# Substitutions in a minibinder against UPF0180 protein BPUM_1317

The target was UPF0180 protein BPUM_1317 from Bacillus pumilus.

Target sequence: MTRIGVEPSLSDVEELLKQKGYDVVRIQNEQQMDQCDCYVVTGLDSNVLGISDTTTKASVITASGMTADEICQEVEQRVQ

Starting binder: SLLAEAKRLGKKEGVRFLEKERARMQVLLLLRYKKMRREREKELKKQGKSKKERKRQKKIDLKEYARKLEKMDKEFDEMIKEVKQ

Predicted complex (target, then binder):
């Protein structure tokens, strides 16, 4: 069963992913976080130095500017 | 250690293990950074720091985060190379 880690603030994303049959876990405490197949996080809240809200790996999705439906579609594509 | 665990799994599963661990650690580093930034911003405002001073500190903090992320990614790259040997 595919496990998706979602930041707690993204409750609508969590609900939609659960409806699609994913094993959704909330990610907040770094010492107790299980490995997941994909992660959905909010990005950095700053553009200082032009550094964007991004990740360095395909299994991490930054939810900036995306609807919950768009995020779920992206999750599906990355866990295929 | 992570390397020892990856070696016990064999090449294919060891690399998979390390890549999943890398993604997990990248998320942990991000969450840790975001929490530290919130706490530091509150403290600087309490100390009466100007917006310009707080923006300067934010740039410094972001550069340090980027350095930590790069160092961590290099460490995982090295472990994966060793598992593949």
């Amino acid at each position: 069963m595919t496990r998706i880690g979602v930041e707690p603030s993204l409750s609508d994303v969590e609900e939609l992913l659960k409806q699609k049959g994913y094993d959704v876990v909330r990610i907040q405490n770094e010492q107790q976080m299980d490995q997941c197949d994909c992660y959905v996080v909010t990005g950095l809240d700053s553009n200082v130095l032009g550094i964007s809200d991004t990740t360095t790996k395909a299994s991490v999705i930054t939810a900036s500017g995306m609807t919950a439906d768009e995020i779920c579609q992206e999750v599906e594509q990355r866990v295929q | 250690s992570l390397l020892a665990e990856a070696k016990r799994l064999g090449k294919k599963e060891g690399v998979r293990f390390l890549e999943k661990e890398r993604a997990r650690m990248q998320v942990l580093l991000l969450l840790r950074y975001k929490k530290m930034r919130r706490e530091r911003e509150k403290e600087l405002k309490k100390q009466g720091k100007s917006k310009k001073e707080r923006k300067r500190q934010k740039k410094i903090d972001l550069k340090e985060y980027a350095r930590k992320l790069e160092k961590m990614d290099k460490e995982f790259d090295e472990m994966i190379k060793e598992v593949k040997q």

All structures and binding effects here were predicted by computation, not measured.

## Alanine 23 to aspartate

Ala23, in the binder's second helix, rested against target Tyr39. Seemingly, the aspartate variant's predicted affinity was about the same as the starting design's. Asp23 hydrogen-bonded to target Ser59, but the binder shifted and lost hydrogen bonds to target Met33 and Gln35, perhaps cancelling the gain. Alanine stayed.

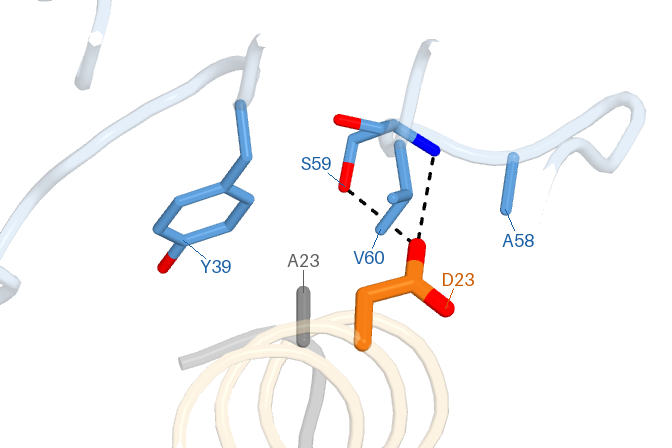
Alanine 23 (gray) to aspartate (orange), with target Tyr39, Ser59 and Val60 in blue. Here and below, any dashes link polar atoms that lie close in one sampled model; the description keeps to bonds found in a majority of the models.

## Phenylalanine 17 to glutamine

Phe17, also in helix 2, only grazed target Gln35. The predicted effect on affinity was slightly beneficial, and this variant became the working design. Gln17 was just as peripheral, so its contacts did not explain the gain.

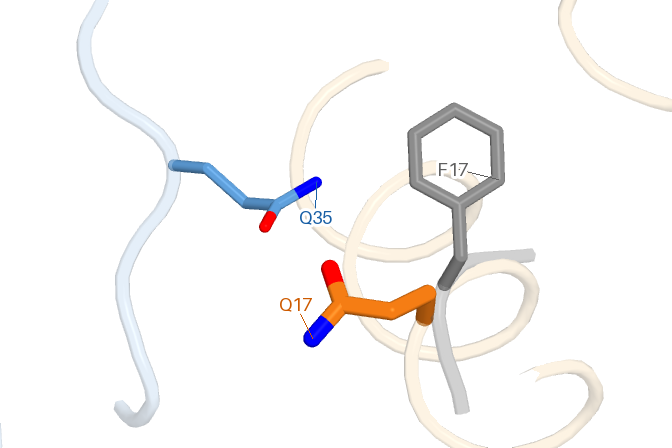
Phenylalanine 17 to glutamine, beside target Gln35.

## Arginine 24 to phenylalanine, leucine 28 to lysine, aspartate 73 to tryptophan

In helix 2, Arg24 hydrogen-bonded to the target backbone at Gln31 and Met33, while Leu28 touched target Asn29, Glu30 and Gln31. Asp73, in helix 3, brushed target Thr55. Binding was expected to be stronger than the working design's, and all three substitutions were carried forward.

Phe24 lay against target Met33, Asp34 and Gln35, Lys28 against target Glu30, and Trp73 against target Thr54. Binder Arg32 also gained a salt bridge to that glutamate. Aromatic packing and complementary charge may both have helped, but this variant could not separate them.

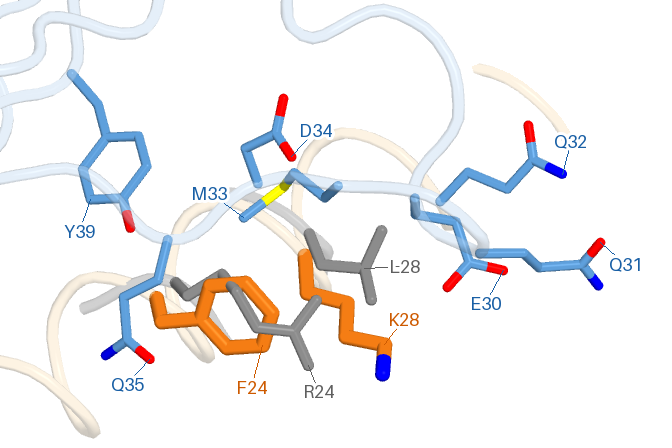
Arginine 24 to phenylalanine and leucine 28 to lysine, with target Glu30, Met33, Asp34 and Gln35.

## Phenylalanine 24 to glutamine

Binder Phe24 covered target Met33, Asp34 and Gln35. Of the working design and this variant, the better predicted binder was the working design. Gln24 hydrogen-bonded to target Gln35 and the Met33 backbone. Such bonds must compete with water, and they probably did not repay the loss of a ring against methionine.

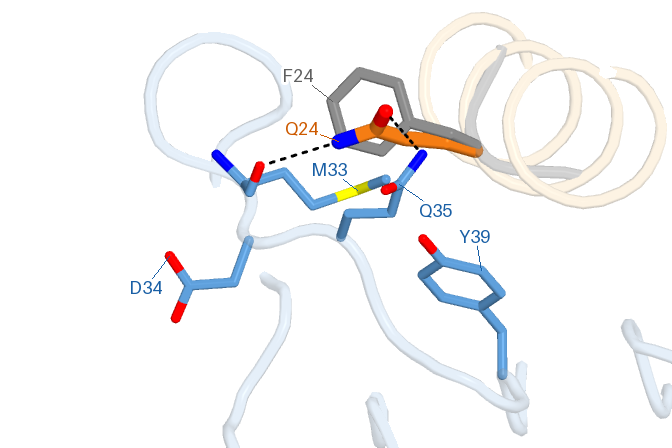
Phenylalanine 24 to glutamine, with target Met33, Gln35 and Tyr39.

## Alanine 23 to aspartate, alongside Phe24

Binder Ala23 still leaned on target Tyr39. This time the variant's modelled affinity appeared slightly higher than the working design's, and aspartate was kept. Asp23 hydrogen-bonded to target Ser59 and touched Val60, while binder Trp73 moved to target Lys57. The intervening substitutions may have let the binder gain that hydrogen bond at less cost elsewhere.

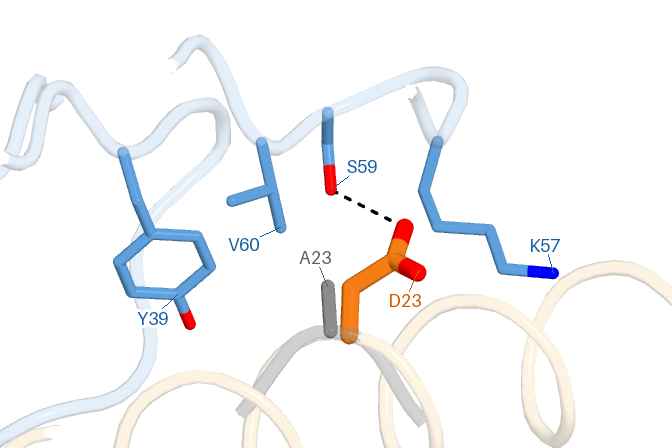
Alanine 23 to aspartate, with target Tyr39, Lys57, Ser59 and Val60.

## Lysine 63 to valine

Lys63, in helix 3, contacted target Leu49. Essentially no effect on affinity was expected, and lysine stayed. Val63 only skimmed target Val48, suggesting that the original contact contributed little.

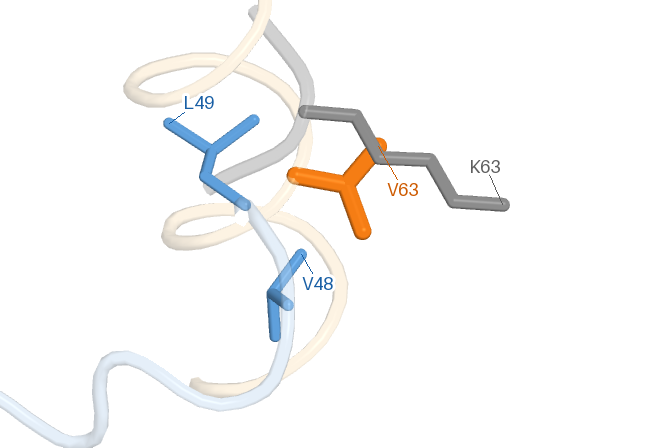
Lysine 63 to valine, near target Val48 and Leu49.

## Valine 27 to lysine

Val27, in helix 2, nestled among target Met33, Tyr39 and Val60. For this variant, predicted binding was far weaker than the working design's. The binder could no longer be placed reliably on the target, probably because a long, charged side chain could not be buried in that hydrophobic patch.

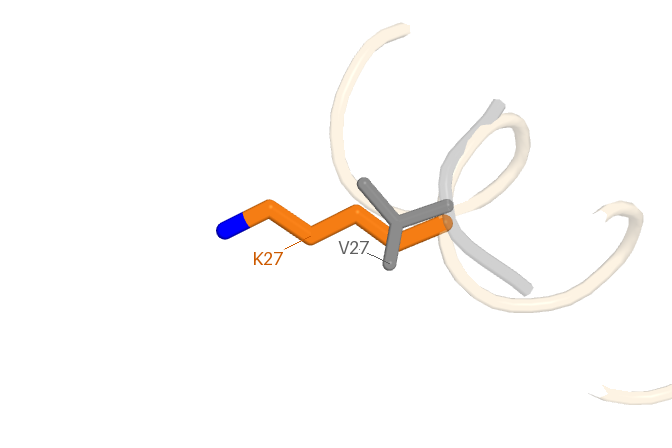
Valine 27 to lysine, with the previous binder overlaid on the new pose and no target residue close enough to draw.

## Phenylalanine 24 to lysine, leucine 31 to isoleucine, arginine 32 to lysine

Along helix 2, Phe24 covered target Met33 through Gln35 and Tyr39, Leu31 touched target Glu7, Ile27, Gln28 and Glu30, and Arg32 paired with target Glu30. Between the two designs, the predictions favored the working design by a wide margin.

Lys24 formed a salt bridge with target Asp34, but Ile31 reached only target Glu7 and Ile27, and Lys32 found no lasting partner. Losing the ring, some packing and the Glu30 pairing could each have contributed.

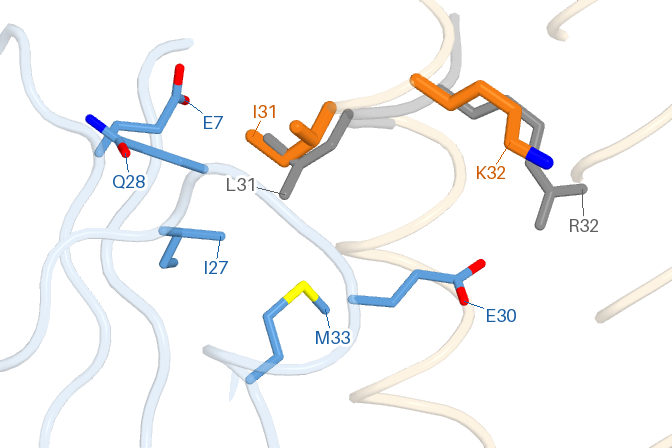
Leucine 31 to isoleucine and arginine 32 to lysine, with target Glu7, Ile27, Gln28 and Glu30.

## Aspartate 23 to glycine, arginine 32 to lysine, leucine 62 to isoleucine

Binder Asp23 hydrogen-bonded to target Ser59, Arg32 paired with target Glu30, and Leu62 in helix 3 touched target Val48. The computed effect on affinity was detrimental, so none was kept.

Gly23 lost the hydrogen bond, and Lys32 touched target Glu30 without a salt bridge. Ile62 reached target Val48 and Leu49. The polar losses, or glycine's tendency to loosen helices, may have been responsible.

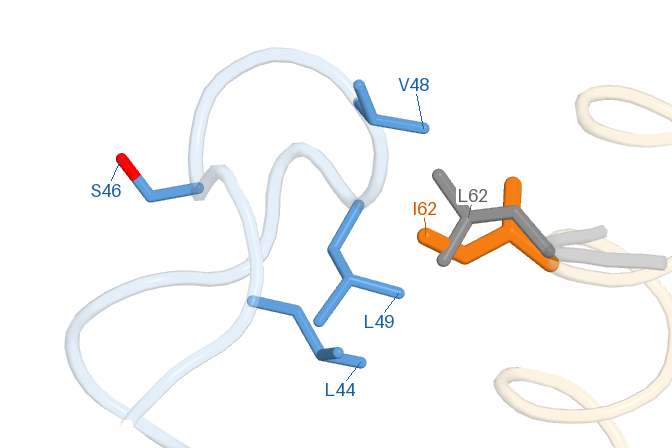
Leucine 62 to isoleucine, with target Val48 and Leu49.

## Phenylalanine 24 to lysine

The binder's Phe24 ring lay across target Met33, Asp34, Gln35 and Tyr39. With lysine as the only change, binding was expected to be weaker than the working design's. Lys24 made only glancing contacts, consistent with this surface preferring a broad, nonpolar group. The drop was smaller than when positions 31 and 32 also changed, suggesting that one or both mattered too.

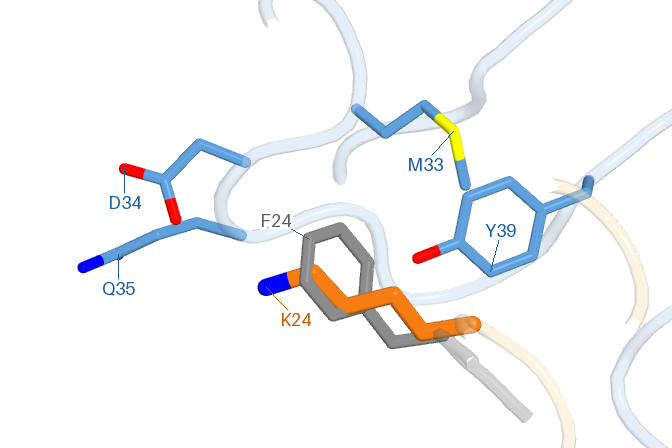
Phenylalanine 24 to lysine, with target Met33, Asp34 and Tyr39.

## Lysine 28 to serine

Binder Lys28 ran alongside target Glu30 and Met33. Of the two designs, the working design was again the better predicted binder. Ser28 scarcely reached either residue, so side-chain length, and perhaps positive charge near the glutamate, seemed useful.

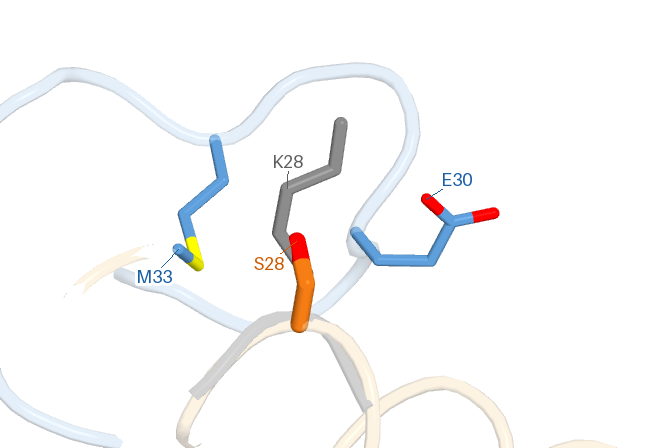
Lysine 28 to serine, with target Glu30 and Met33.

## Phenylalanine 24 to arginine

This substitution restored the starting residue where binder Phe24 met target Met33 through Gln35 and Tyr39. The variant's predicted affinity came out lower than the working design's. Arg24 regained its hydrogen bond to the target's Met33 backbone but lacked the Tyr39 contact. This isolated reversal suggested that phenylalanine had supplied at least part of the earlier three-substitution gain.

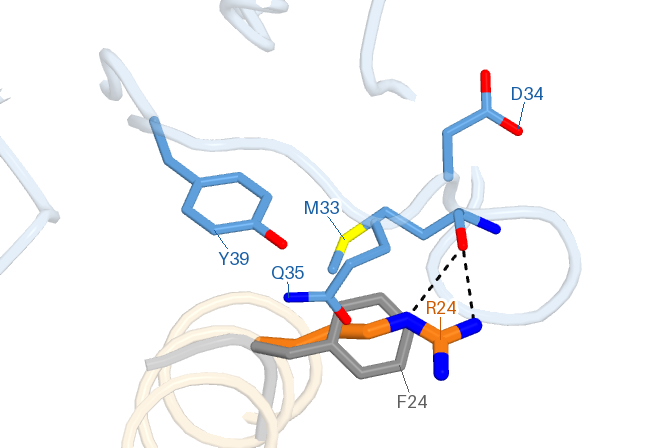
Phenylalanine 24 to arginine, with target Met33, Gln35 and Tyr39.

## Phenylalanine 24 to lysine, glutamine 26 to alanine, tryptophan 73 to leucine

Binder Phe24 occupied the patch around target Met33, nearby Gln26 grazed target Thr55, Lys57 and Val60, and Trp73 rested on target Thr55 and Lys57. The predicted effect on affinity was strongly detrimental.

Lys24 paired with target Asp34, Ala26 made no persistent contact, and Leu73 retained only target Thr55. The loss exceeded that from Lys24 alone, so shrinking one or both of the other side chains probably added to it.

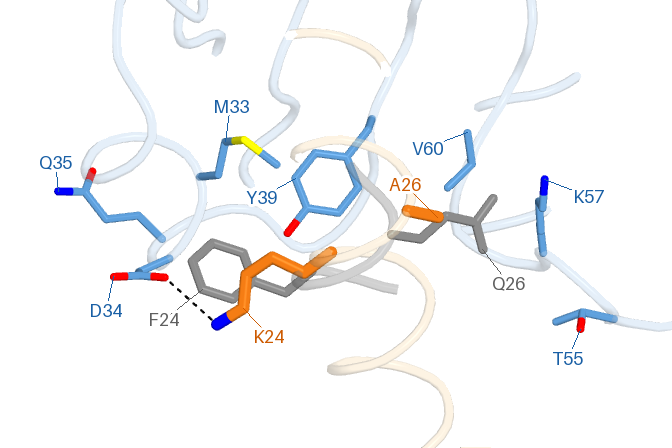
Phenylalanine 24 to lysine and glutamine 26 to alanine, with target Met33, Asp34, Thr55 and Lys57.

## Aspartate 23 to tyrosine, leucine 31 to isoleucine, arginine 32 to asparagine

Binder Asp23 engaged target Ser59 and Val60, Leu31 sat by target Glu7 and Ile27, and Arg32 paired with target Glu30. Binding was expected to be far weaker than the working design's. No trustworthy bound arrangement emerged, so contacts could not identify the cause. Crowding by tyrosine and loss of the salt bridge were both plausible.

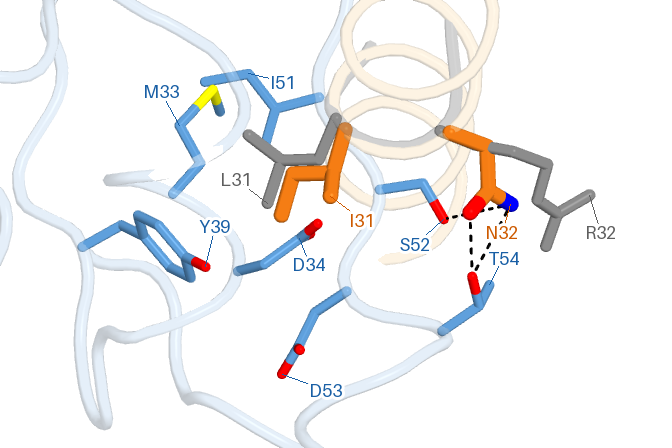
Leucine 31 to isoleucine and arginine 32 to asparagine, with the previous binder overlaid on the new pose near target Met33, Tyr39 and Ile51.

## What the predictions favored

The best design combined phenylalanine 17 to glutamine, alanine 23 to aspartate, arginine 24 to phenylalanine, leucine 28 to lysine and aspartate 73 to tryptophan. It was predicted to bind far better than the start, with a confidently modelled interface.

Final binder: SLLAEAKRLGKKEGVRQLEKERDFMQVKLLLRYKKMRREREKELKKQGKSKKERKRQKKIDLKEYARKLEKMWKEFDEMIKEVKQ

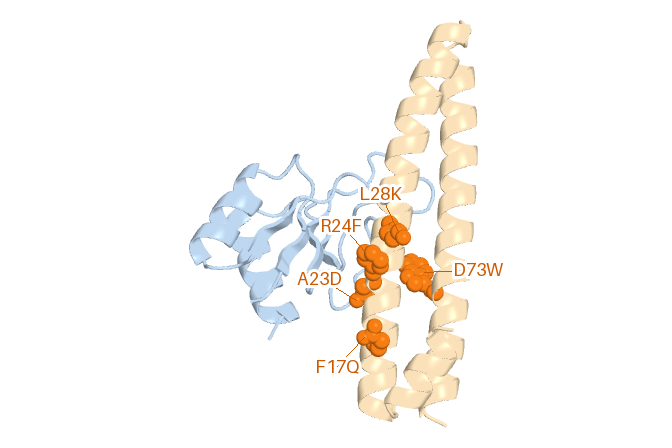
The final complex, with the target pale blue, the binder pale orange and the substituted side chains as orange spheres.

Helix 2 carried most of the interface. The predictions favored nonpolar residues facing target Met33 and Tyr39: an aromatic ring at binder position 24 and a compact valine at 27. Around them, they favored Lys28 beside target Glu30 and, slightly, Asp23 bonding to target Ser59. Binder Leu31, Arg32 and Trp73 looked worth keeping, although they were only changed in combinations. Binder Leu30, Tyr33 and Tyr65 contacted target Leu44, and binder Lys34 paired with target Glu7, but these went untested.

The changes to avoid, according to the predictions, were lysine at 27, a short side chain such as serine at 28, and polar or charged replacements for the ring at 24, even when they offered new hydrogen bonds.